Designing a minibinder against a DUF1905 domain-containing protein

The target was a DUF1905 domain-containing protein from Actinomycetes: MPATDKPVQEMDTTFTSQIETDGAFATFLTVPGSAELFGTRRPVKVGGTIDGHPFTATLMPSGEGPHWLPIKAALKKAVGKDKGDEVTVHLQQRLS

The starting binder had 82 residues: SSILARVRAKLKKKFPDPGVGEVIDEFLEVVDDQIEAEIATIKTTTTATTATDDEITNIIAKKYEKTLKIIIDIYIEDMKKS

Computed backbone of the complex, before any changes:
């Protein structure tokens, strides 16, 4: 079975989403259509920008629906937004 | 804190399947700030009569077990489909 490490995959996907706080993570976004986009519901590591601020994150499955993108405190501070605010996400790389 | 490390060890012992350890590590990195704040709250509570590091570890690990199990089950089930 020829299992090997996947290379970094370039991507160019942009979406908007509102910052949420009701869930397992203190601050997160829903990533619309992510199961179809990535072909899996398992955790997926990505990189890109949120409102132009660079980030990497592990997208976490939400159960039945799309992945959640957790926003760490430092990134939230850099973006300067909070619960209910809309951000623009540009996914540029799939790292896993 | 050393309590976060104990939580990691306890969760890895609870979910020992190969490959799941990395999922647990990634999950804990996502919630590490949140957990440290929770630990600090427990330690500074006015009701802290004898909460030991082991008791705090158990409280935190128990809190996150359910969410983590959901994530792990999805990971394992997705691996079967692939």
């Amino acid at each position: 079975m020829p299992a090997t490490d996947k290379p970094v995959q370039e991507m160019d996907t942009t979406f908007t989403s509102q910052i949420e706080t009701d869930g397992a993570f203190a601050t997160f976004l829903t990533v619309p259509g992510s199961a179809e986009l990535f072909g899996t519901r398992r955790p997926v590591k990505v990189g890109g920008t949120i409102d132009g601020h660079p980030f990497t994150a592990t997208l976490m499955p939400s159960g039945e629906g799309p992945h959640w993108l957790p926003i760490k405190a430092a990134l939230k501070k850099a973006v300067g937004k909070d619960k209910g605010d809309e951000v623009t996400v540009h996914l540029q790389q799939r790292l896993s | 804190s050393s309590i976060l490390a104990r939580v990691r060890a306890k969760l890895k012992k609870k979910f020992p399947d190969p490959g799941v350890g990395e999922v647990i590590d990634e999950f804990l990195e996502v919630v590490d700030d949140q957990i440290e704040a929770e630990i600090a709250t427990i330690k500074t509570t006015t009701t802290a009569t004898t909460a030991t590091d082991d008791e705090i570890t158990n409280i935190i690990a128990k809190k996150y077990e359910k969410t983590l199990k959901i994530i792990i089950d999805i990971y394992i089930e997705d691996m079967k489909k692939s």

The site on the target was mostly loops, including Ala24 to Ala26, Thr40 to Pro43, Pro61 to Gly63, and Lys72, with Met60 and Pro70 on strands. From the binder's second helix, Phe27, Val30 and Val31 lay against target Phe25, Gln34 hydrogen-bonded to the neighboring backbone, and Glu29 and Asp32 engaged target Lys72. The third helix ran past target Ala24 and Pro61 toward Arg41 and Arg42.

Every structure and outcome here was computed, and nothing was measured. Each design was compared with the template, the best design up to that point.

1. Y64V+I71W+Y75Q+D78W came out behind in the prediction. On the binder's third helix, Trp71 reached beyond target Pro61 to Pro43 and Met60. However, Gln75 only grazed target Arg42 and Pro43, where tyrosine had rested, and Trp78 lacked the aspartate's hydrogen bond to target Thr40. Val64 stayed marginal. Binder Glu29 also lost its bond to target Lys72, so the added bulk may have shifted the fit.

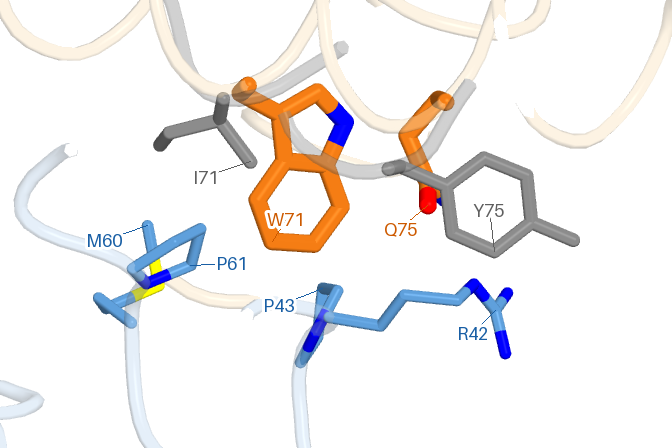
I71W and Y75Q near target Arg42, Pro43, Met60 and Pro61, with old side chains gray, new ones orange and target residues blue. These views use one predicted model apiece and draw its polar contacts as dashes; the discussion ignores those that don't recur across predictions.

2. V23E+Q34R+D78N+K81L was predicted to weaken binding. Much of it looked attractive: binder Glu23 paired with target Arg42, Arg34 spread along the target loop from Gly23 to Ala26, and Leu81 removed a positive charge near target Arg41. But binder Asn78 gave up both the negative charge and the hydrogen bond to target Thr40. That may have outweighed the gains, though no change was isolated.

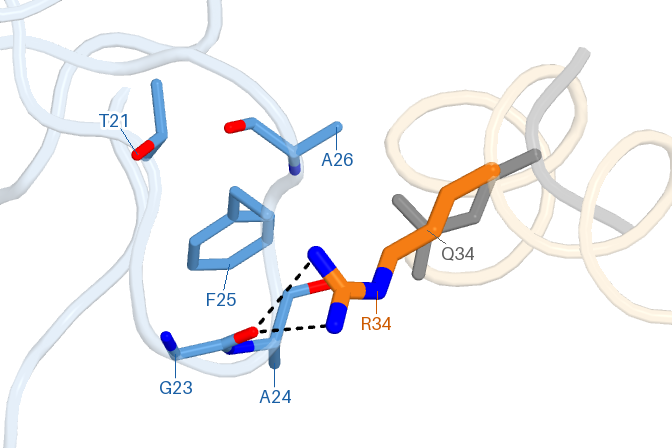
Q34R beside target Gly23, Ala24, Phe25 and Ala26.

3. D33L was predicted to be harmful. Binder Asp33 had only brushed target Lys72 and Ala73, and leucine found no stable partner. Its neighbors suffered too, as binder Glu29 and Asp32 both lost their bonds to that lysine. The aspartate probably helped maintain an acidic, polar patch suited to the target's positive charge.

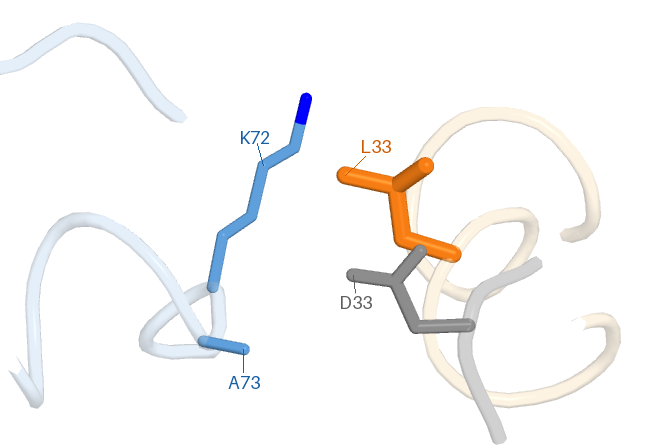
D33L beside target Lys72 and Ala73.

4. E26Q+E29W+D78L+M79Y came out far behind, and the binder could not be placed reliably on the target. In the template, binder Glu29 had bonded to target Lys72 and Asp78 to target Thr40, while Glu26 and Met79 made only glancing contact. Stripping acidic groups from a face that met lysine and arginine was a plausible cause, but there were no dependable new contacts to confirm it.

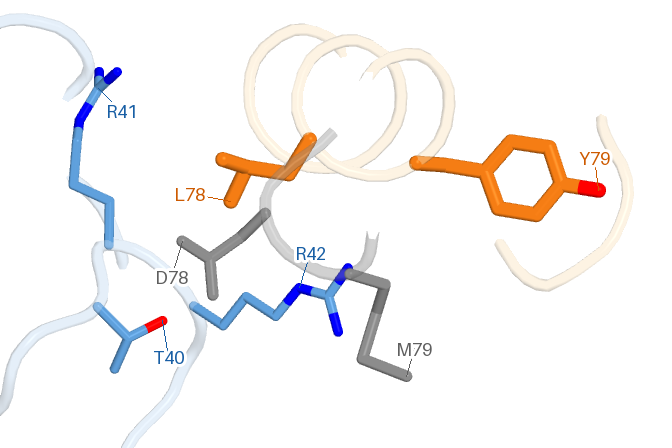
D78L and M79Y with target Thr40, Arg41 and Arg42.

5. E26Q+V30A+Q34D+I71F was predicted to weaken binding greatly. Binder Phe71 reached target Phe25, Met60, Pro61 and Trp68, and Gln26 met target Pro43, while the smaller Ala30 kept only target Pro70. Binder Asp34, shorter than glutamine and lacking its donor group, lost the hydrogen bonds to the backbone of target Ala24 and Ala26. Wider aromatic contact evidently did not rescue this combination.

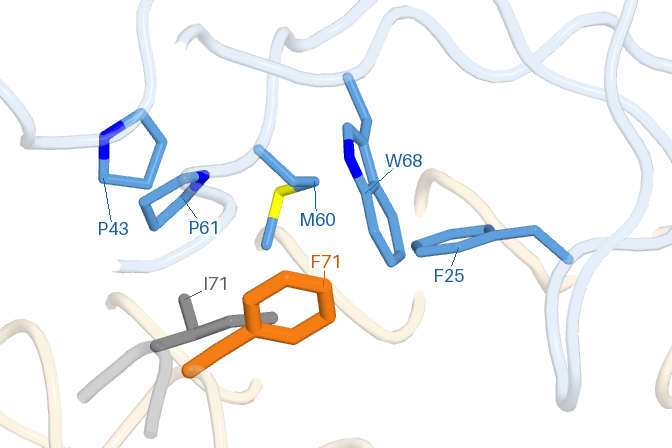
I71F among target Phe25, Pro43, Met60, Pro61 and Trp68.

6. D32E came out behind in the prediction. Aspartate on the binder's second helix had formed a salt bridge with target Lys72, whereas glutamate held no lasting contact. The charge was the same, so the extra methylene presumably put the carboxylate in the wrong place or left it too mobile.

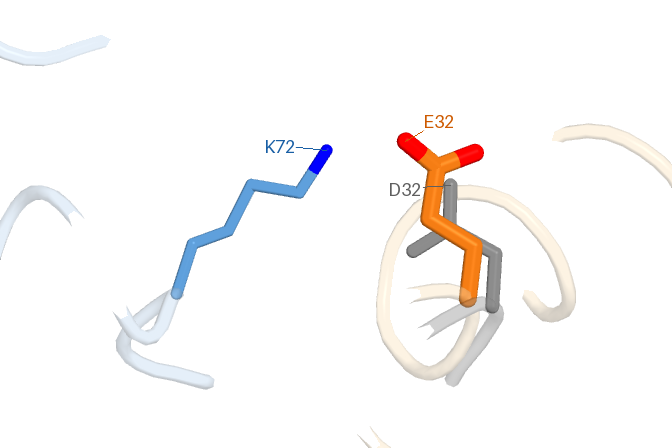
D32E beside target Lys72.

7. V30A+K43R+D54A+I74V came out ahead in the prediction, and the whole set entered the template. Binder Arg43 and Ala54 lay away from the interface. Ala30 kept target Pro70 but released Phe25 and Met60, and Val74 retained isoleucine's contacts with target Arg41, Pro61 and Gly63. Elsewhere, binder Val23 met target Pro43, Glu26 paired with target Lys45, and Asp33 bonded to the backbone of target Ala73. Smaller side chains may have let the helices settle closer, although no single change could be credited.

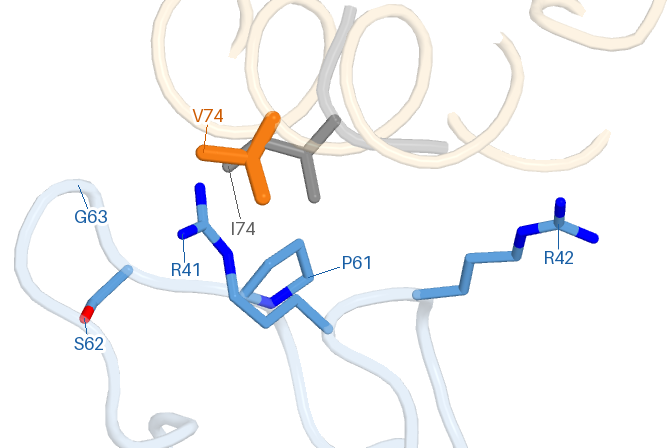
I74V with target Arg41, Arg42, Pro61, Ser62 and Gly63.

8. Y64L+V74N+M79Y+S82K was predicted to be very harmful. Binder Leu64 still met target Ala24, and Asn74 traded contact with target Arg41 for a hydrogen bond to the Gly63 backbone. Binder Tyr79 and Lys82 both lost touch with target Arg42, and Gln34 lost its bond to target Ala24. A polar group in valine's snug spot and a positive charge near the arginines could each have contributed.

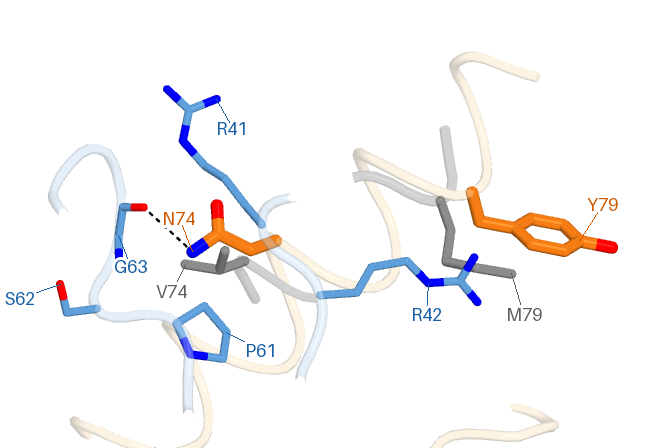
V74N and M79Y near target Arg41, Arg42, Pro61 and Gly63.

9. With E26T+I71V+V74D+Y75Q, the design fell far behind in the prediction. Binder Asp74 gained a salt bridge to target Arg41 but left Gly63, and Thr26 gave up the bridge to target Lys45. Binder Val71 no longer reached target Met60, and Gln75 slipped off target Arg42. The new charge pair seemed a poor exchange for nonpolar contact along the third helix.

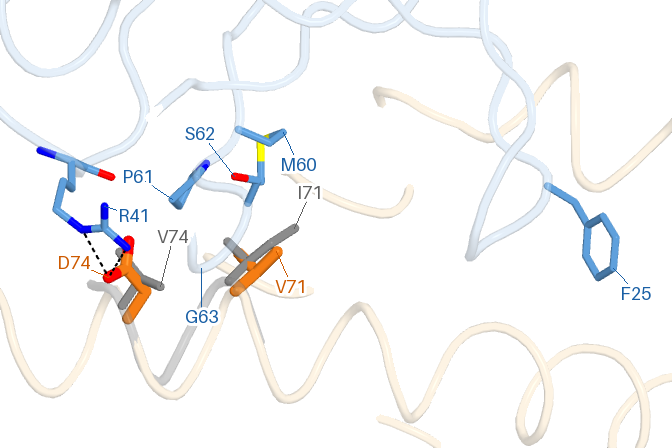
V74D and I71V near target Arg41, Met60, Pro61 and Gly63.

10. I70M was predicted to strengthen binding, and it was carried into the template. Isoleucine on the binder's third helix had only skimmed target Ser62 and Gly63, while methionine lay along Pro61, Ser62 and Gly63. Its longer, unbranched chain probably followed this loop more closely. The gain came even though binder Val23 left target Pro43 and Glu26 lost its bridge to target Lys45, suggesting that those contacts were dispensable.

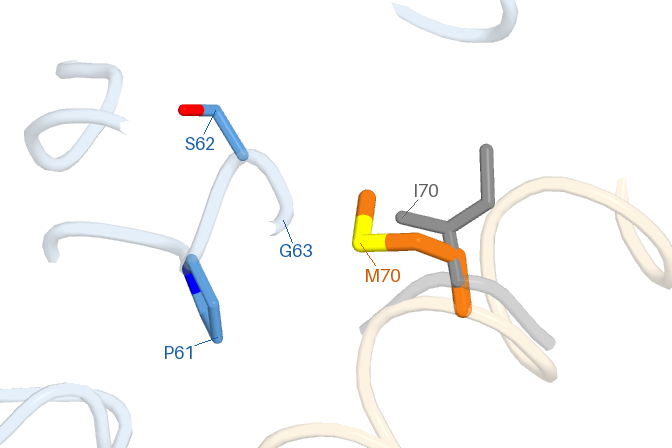
I70M beside target Pro61, Ser62 and Gly63.

11. F27V+D33W+I71E+M79D came out far behind, with no trustworthy model of the complex. In the template, binder Phe27 had met target Phe25, Asp33 had engaged target Lys72 and Ala73, and Ile71 had rested on target Met60 and Pro61. Met79 was peripheral. Removing a ring, crowding a polar patch and charging a nonpolar position were all plausible costs, but they could not be separated.

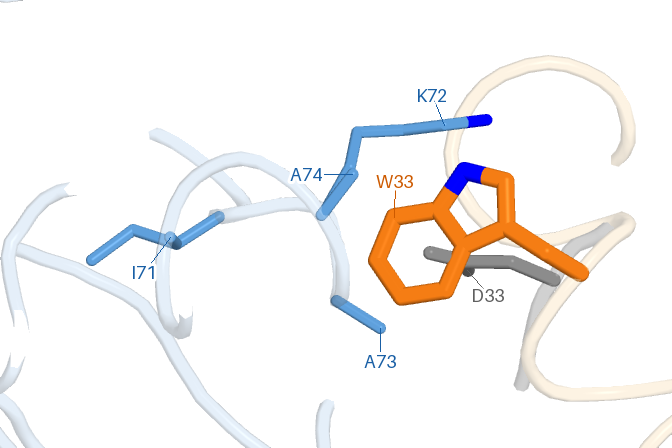
D33W, laid onto the template's pose, near target Ile71, Lys72, Ala73 and Ala74.

12. F27H was predicted to weaken binding sharply. Histidine on the binder's second helix still met target Phe25 and even added Met60, but binder Met70 came away from target Pro61 and Ser62. The smaller, more polar ring was probably a poorer partner for this hydrophobic patch, and the effect apparently spread to the next helix.

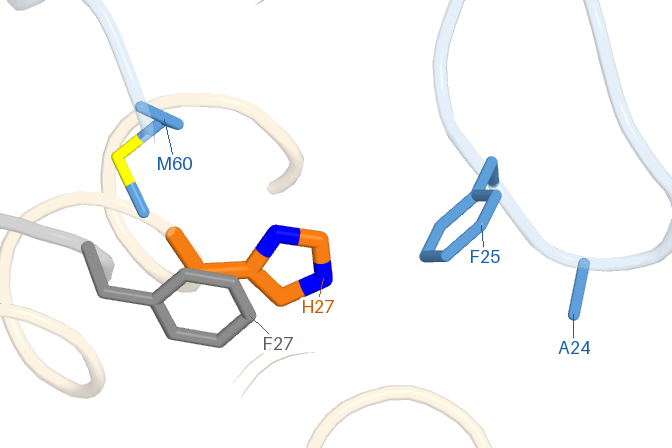
F27H with target Ala24, Phe25 and Met60.

13. I71Y also fell far behind in the prediction. Binder Tyr71 kept target Met60 and Pro61 and added Phe25. Yet binder Met70 lost target Pro61 and Ser62, and Asp33 lost its bond to target Ala73. The ring may have acted as a wedge, gaining contact locally while lifting other residues away. That would also fit the earlier designs with tryptophan or phenylalanine here.

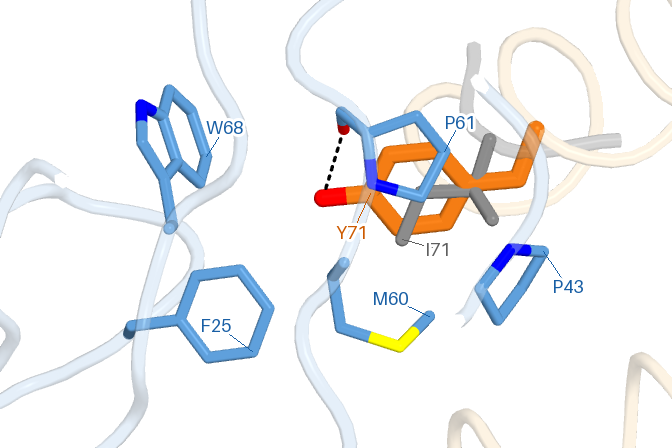
I71Y among target Phe25, Pro43, Met60, Pro61 and Trp68.

14. For E29Q+I71V+Y75E+D78S, the prediction was much weaker binding. Binder Gln29 preserved the backbone-mediated hydrogen bond to target Lys72, but Val71 again fell short of target Met60. Binder Glu75 formed a salt bridge with target Arg42 at the expense of tyrosine's broad contact, while Ser78 lost aspartate's bridge to that arginine and its bond to target Thr40. Moving the charge along the helix apparently did not replace the original arrangement.

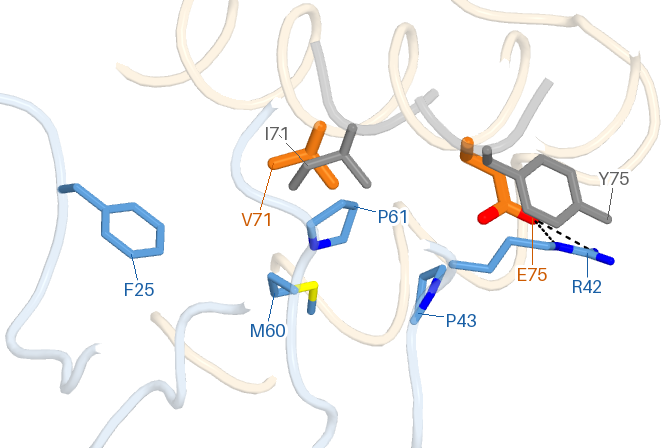
I71V and Y75E near target Arg42, Pro43, Met60 and Pro61.

15. S82E was predicted to be harmful. The binder's terminal serine had no stable contact in this template, and glutamate added a salt bridge to target Arg42 with no other contact altered. The contacts did not explain the loss, though an exposed charge pair at a flexible chain end often contributes little.

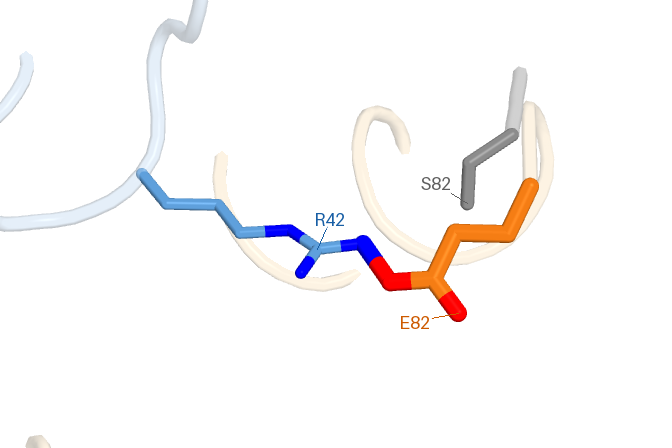
S82E beside target Arg42.

16. E22D+V23L+E29D+Y75H came out behind in the prediction. Binder Asp22 stayed clear of the target, Asp29 kept the backbone-mediated bond to target Lys72, and Leu23 gained contact with target Pro43. The visible loss was at binder His75, which left target Pro43 and only grazed Arg42. Its smaller ring was a reasonable suspect, though it was not tested alone.

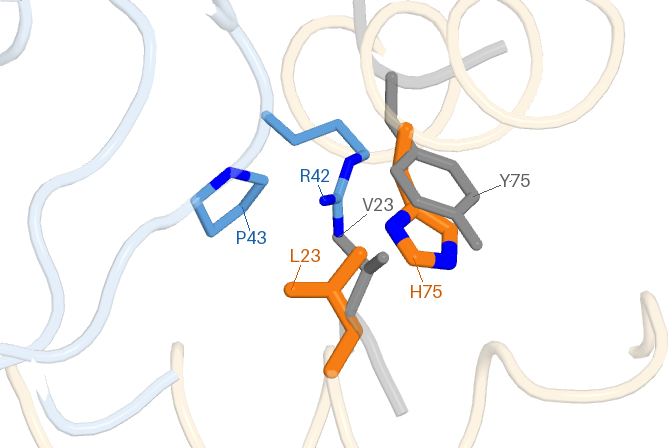
Y75H and V23L beside target Arg42 and Pro43.

17. M70R was predicted to weaken binding substantially. Arginine on the binder abandoned the target's Pro61 to Gly63 loop and lay against target Trp68 instead. Length alone was therefore unlikely to explain methionine's advantage. The loop seemed to suit a flexible side chain that was also uncharged.

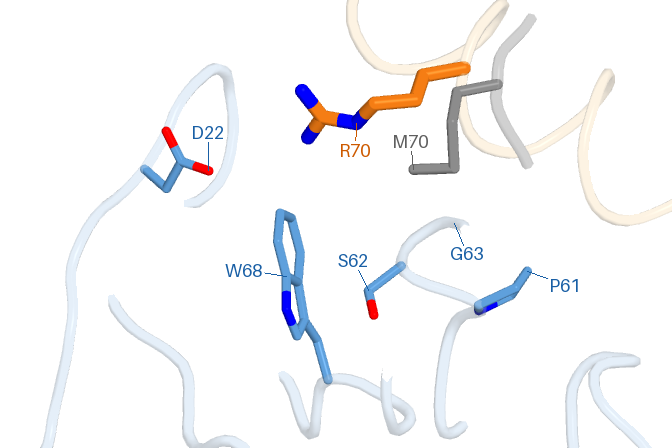
M70R near target Asp22, Pro61, Ser62, Gly63 and Trp68.

18. Q34V+Y64H+M70S+Y75W landed far behind in the prediction. Binder Val34 still touched target Ala26, but its side chain could not hydrogen-bond to the backbone there, and Ser70 was too short to reach the target's Pro61 loop. Binder His64 kept target Ala24, while Trp75 kept target Arg42 but lost Pro43. Both helices thus gave up contacts, which probably accounted for the large drop.

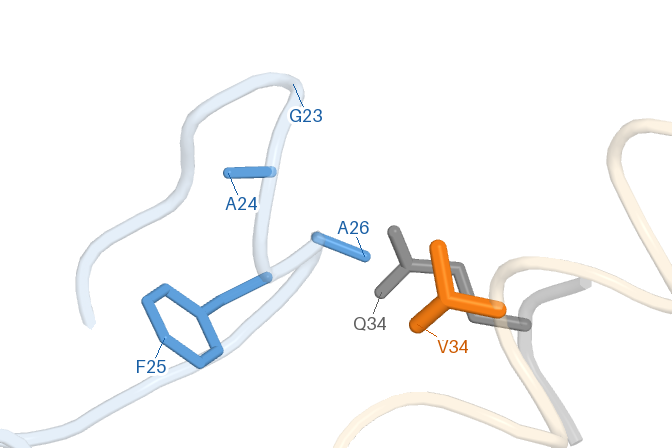
Q34V beside target Gly23, Ala24, Phe25 and Ala26.

19. F27M was predicted to be very harmful. Methionine on the binder met target Met60 in place of Phe25, and binder Met70 lost target Pro61. Together with the histidine result, this suggested that neither hydrophobicity nor a ring was enough alone. The position seemed to need phenylalanine's flat, nonpolar face.

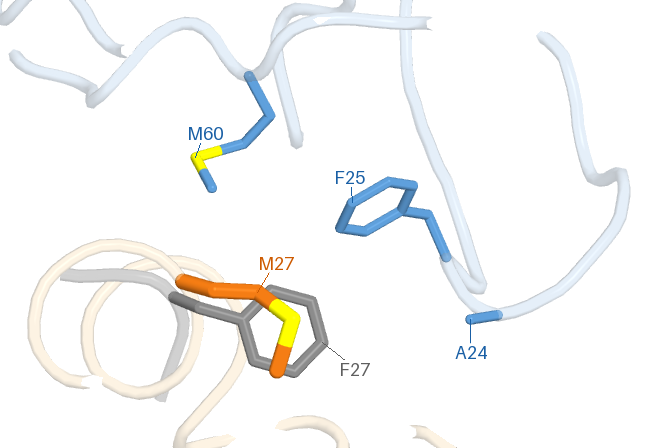
F27M with target Ala24, Phe25 and Met60.

The best design overall was design 10, which carried V30A+K43R+D54A+I70M+I74V. It came out far ahead of the start in the prediction, with a confidently modelled interface: SSILARVRAKLKKKFPDPGVGEVIDEFLEAVDDQIEAEIATIRTTTTATTATDAEITNIIAKKYEKTLKMIIDVYIEDMKKS

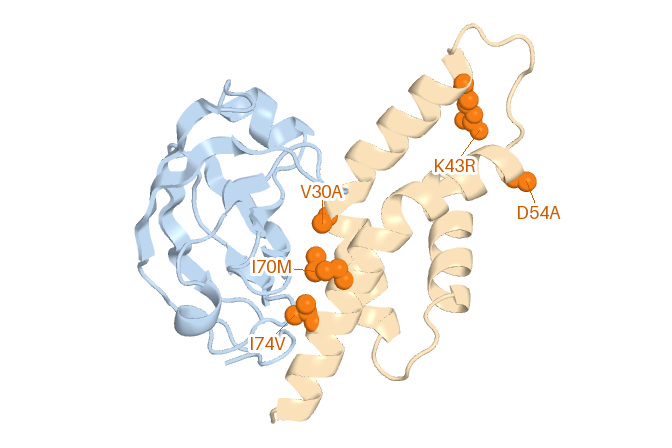
The final complex, with the target pale blue, the binder pale orange and side chains that differ from the start as orange spheres.

For this target, the predictions favored a closely fitted nonpolar center. On the binder, that meant phenylalanine at 27 against target Phe25, a flexible, uncharged methionine at 70 along the target's Pro61 to Gly63 loop, and a mid-sized isoleucine at 71 against target Met60 and Pro61. Small side chains at binder positions 30 and 74 belonged to the best design, though their individual value remained uncertain.

Around that center, the predictions favored aspartates at binder positions 32 and 33, facing target Lys72 and Ala73. With evidence only from combined changes, they also favored binder Gln34 bonding to the backbone of target Ala24 and Ala26, binder Tyr75 lying over target Arg42 and Pro43, and binder Asp78 engaging target Thr40 and Arg42.

The predictions argued against replacing binder Phe27, lengthening Asp32, making position 33 hydrophobic, putting a positive charge at 70 or an aromatic ring at 71. Polar residues at binder position 74 appeared only in designs that fell far behind, as did valine at 71. Extra salt bridges to the target's arginines never came with a predicted gain, so the advantage lay with designs that kept the central fit intact.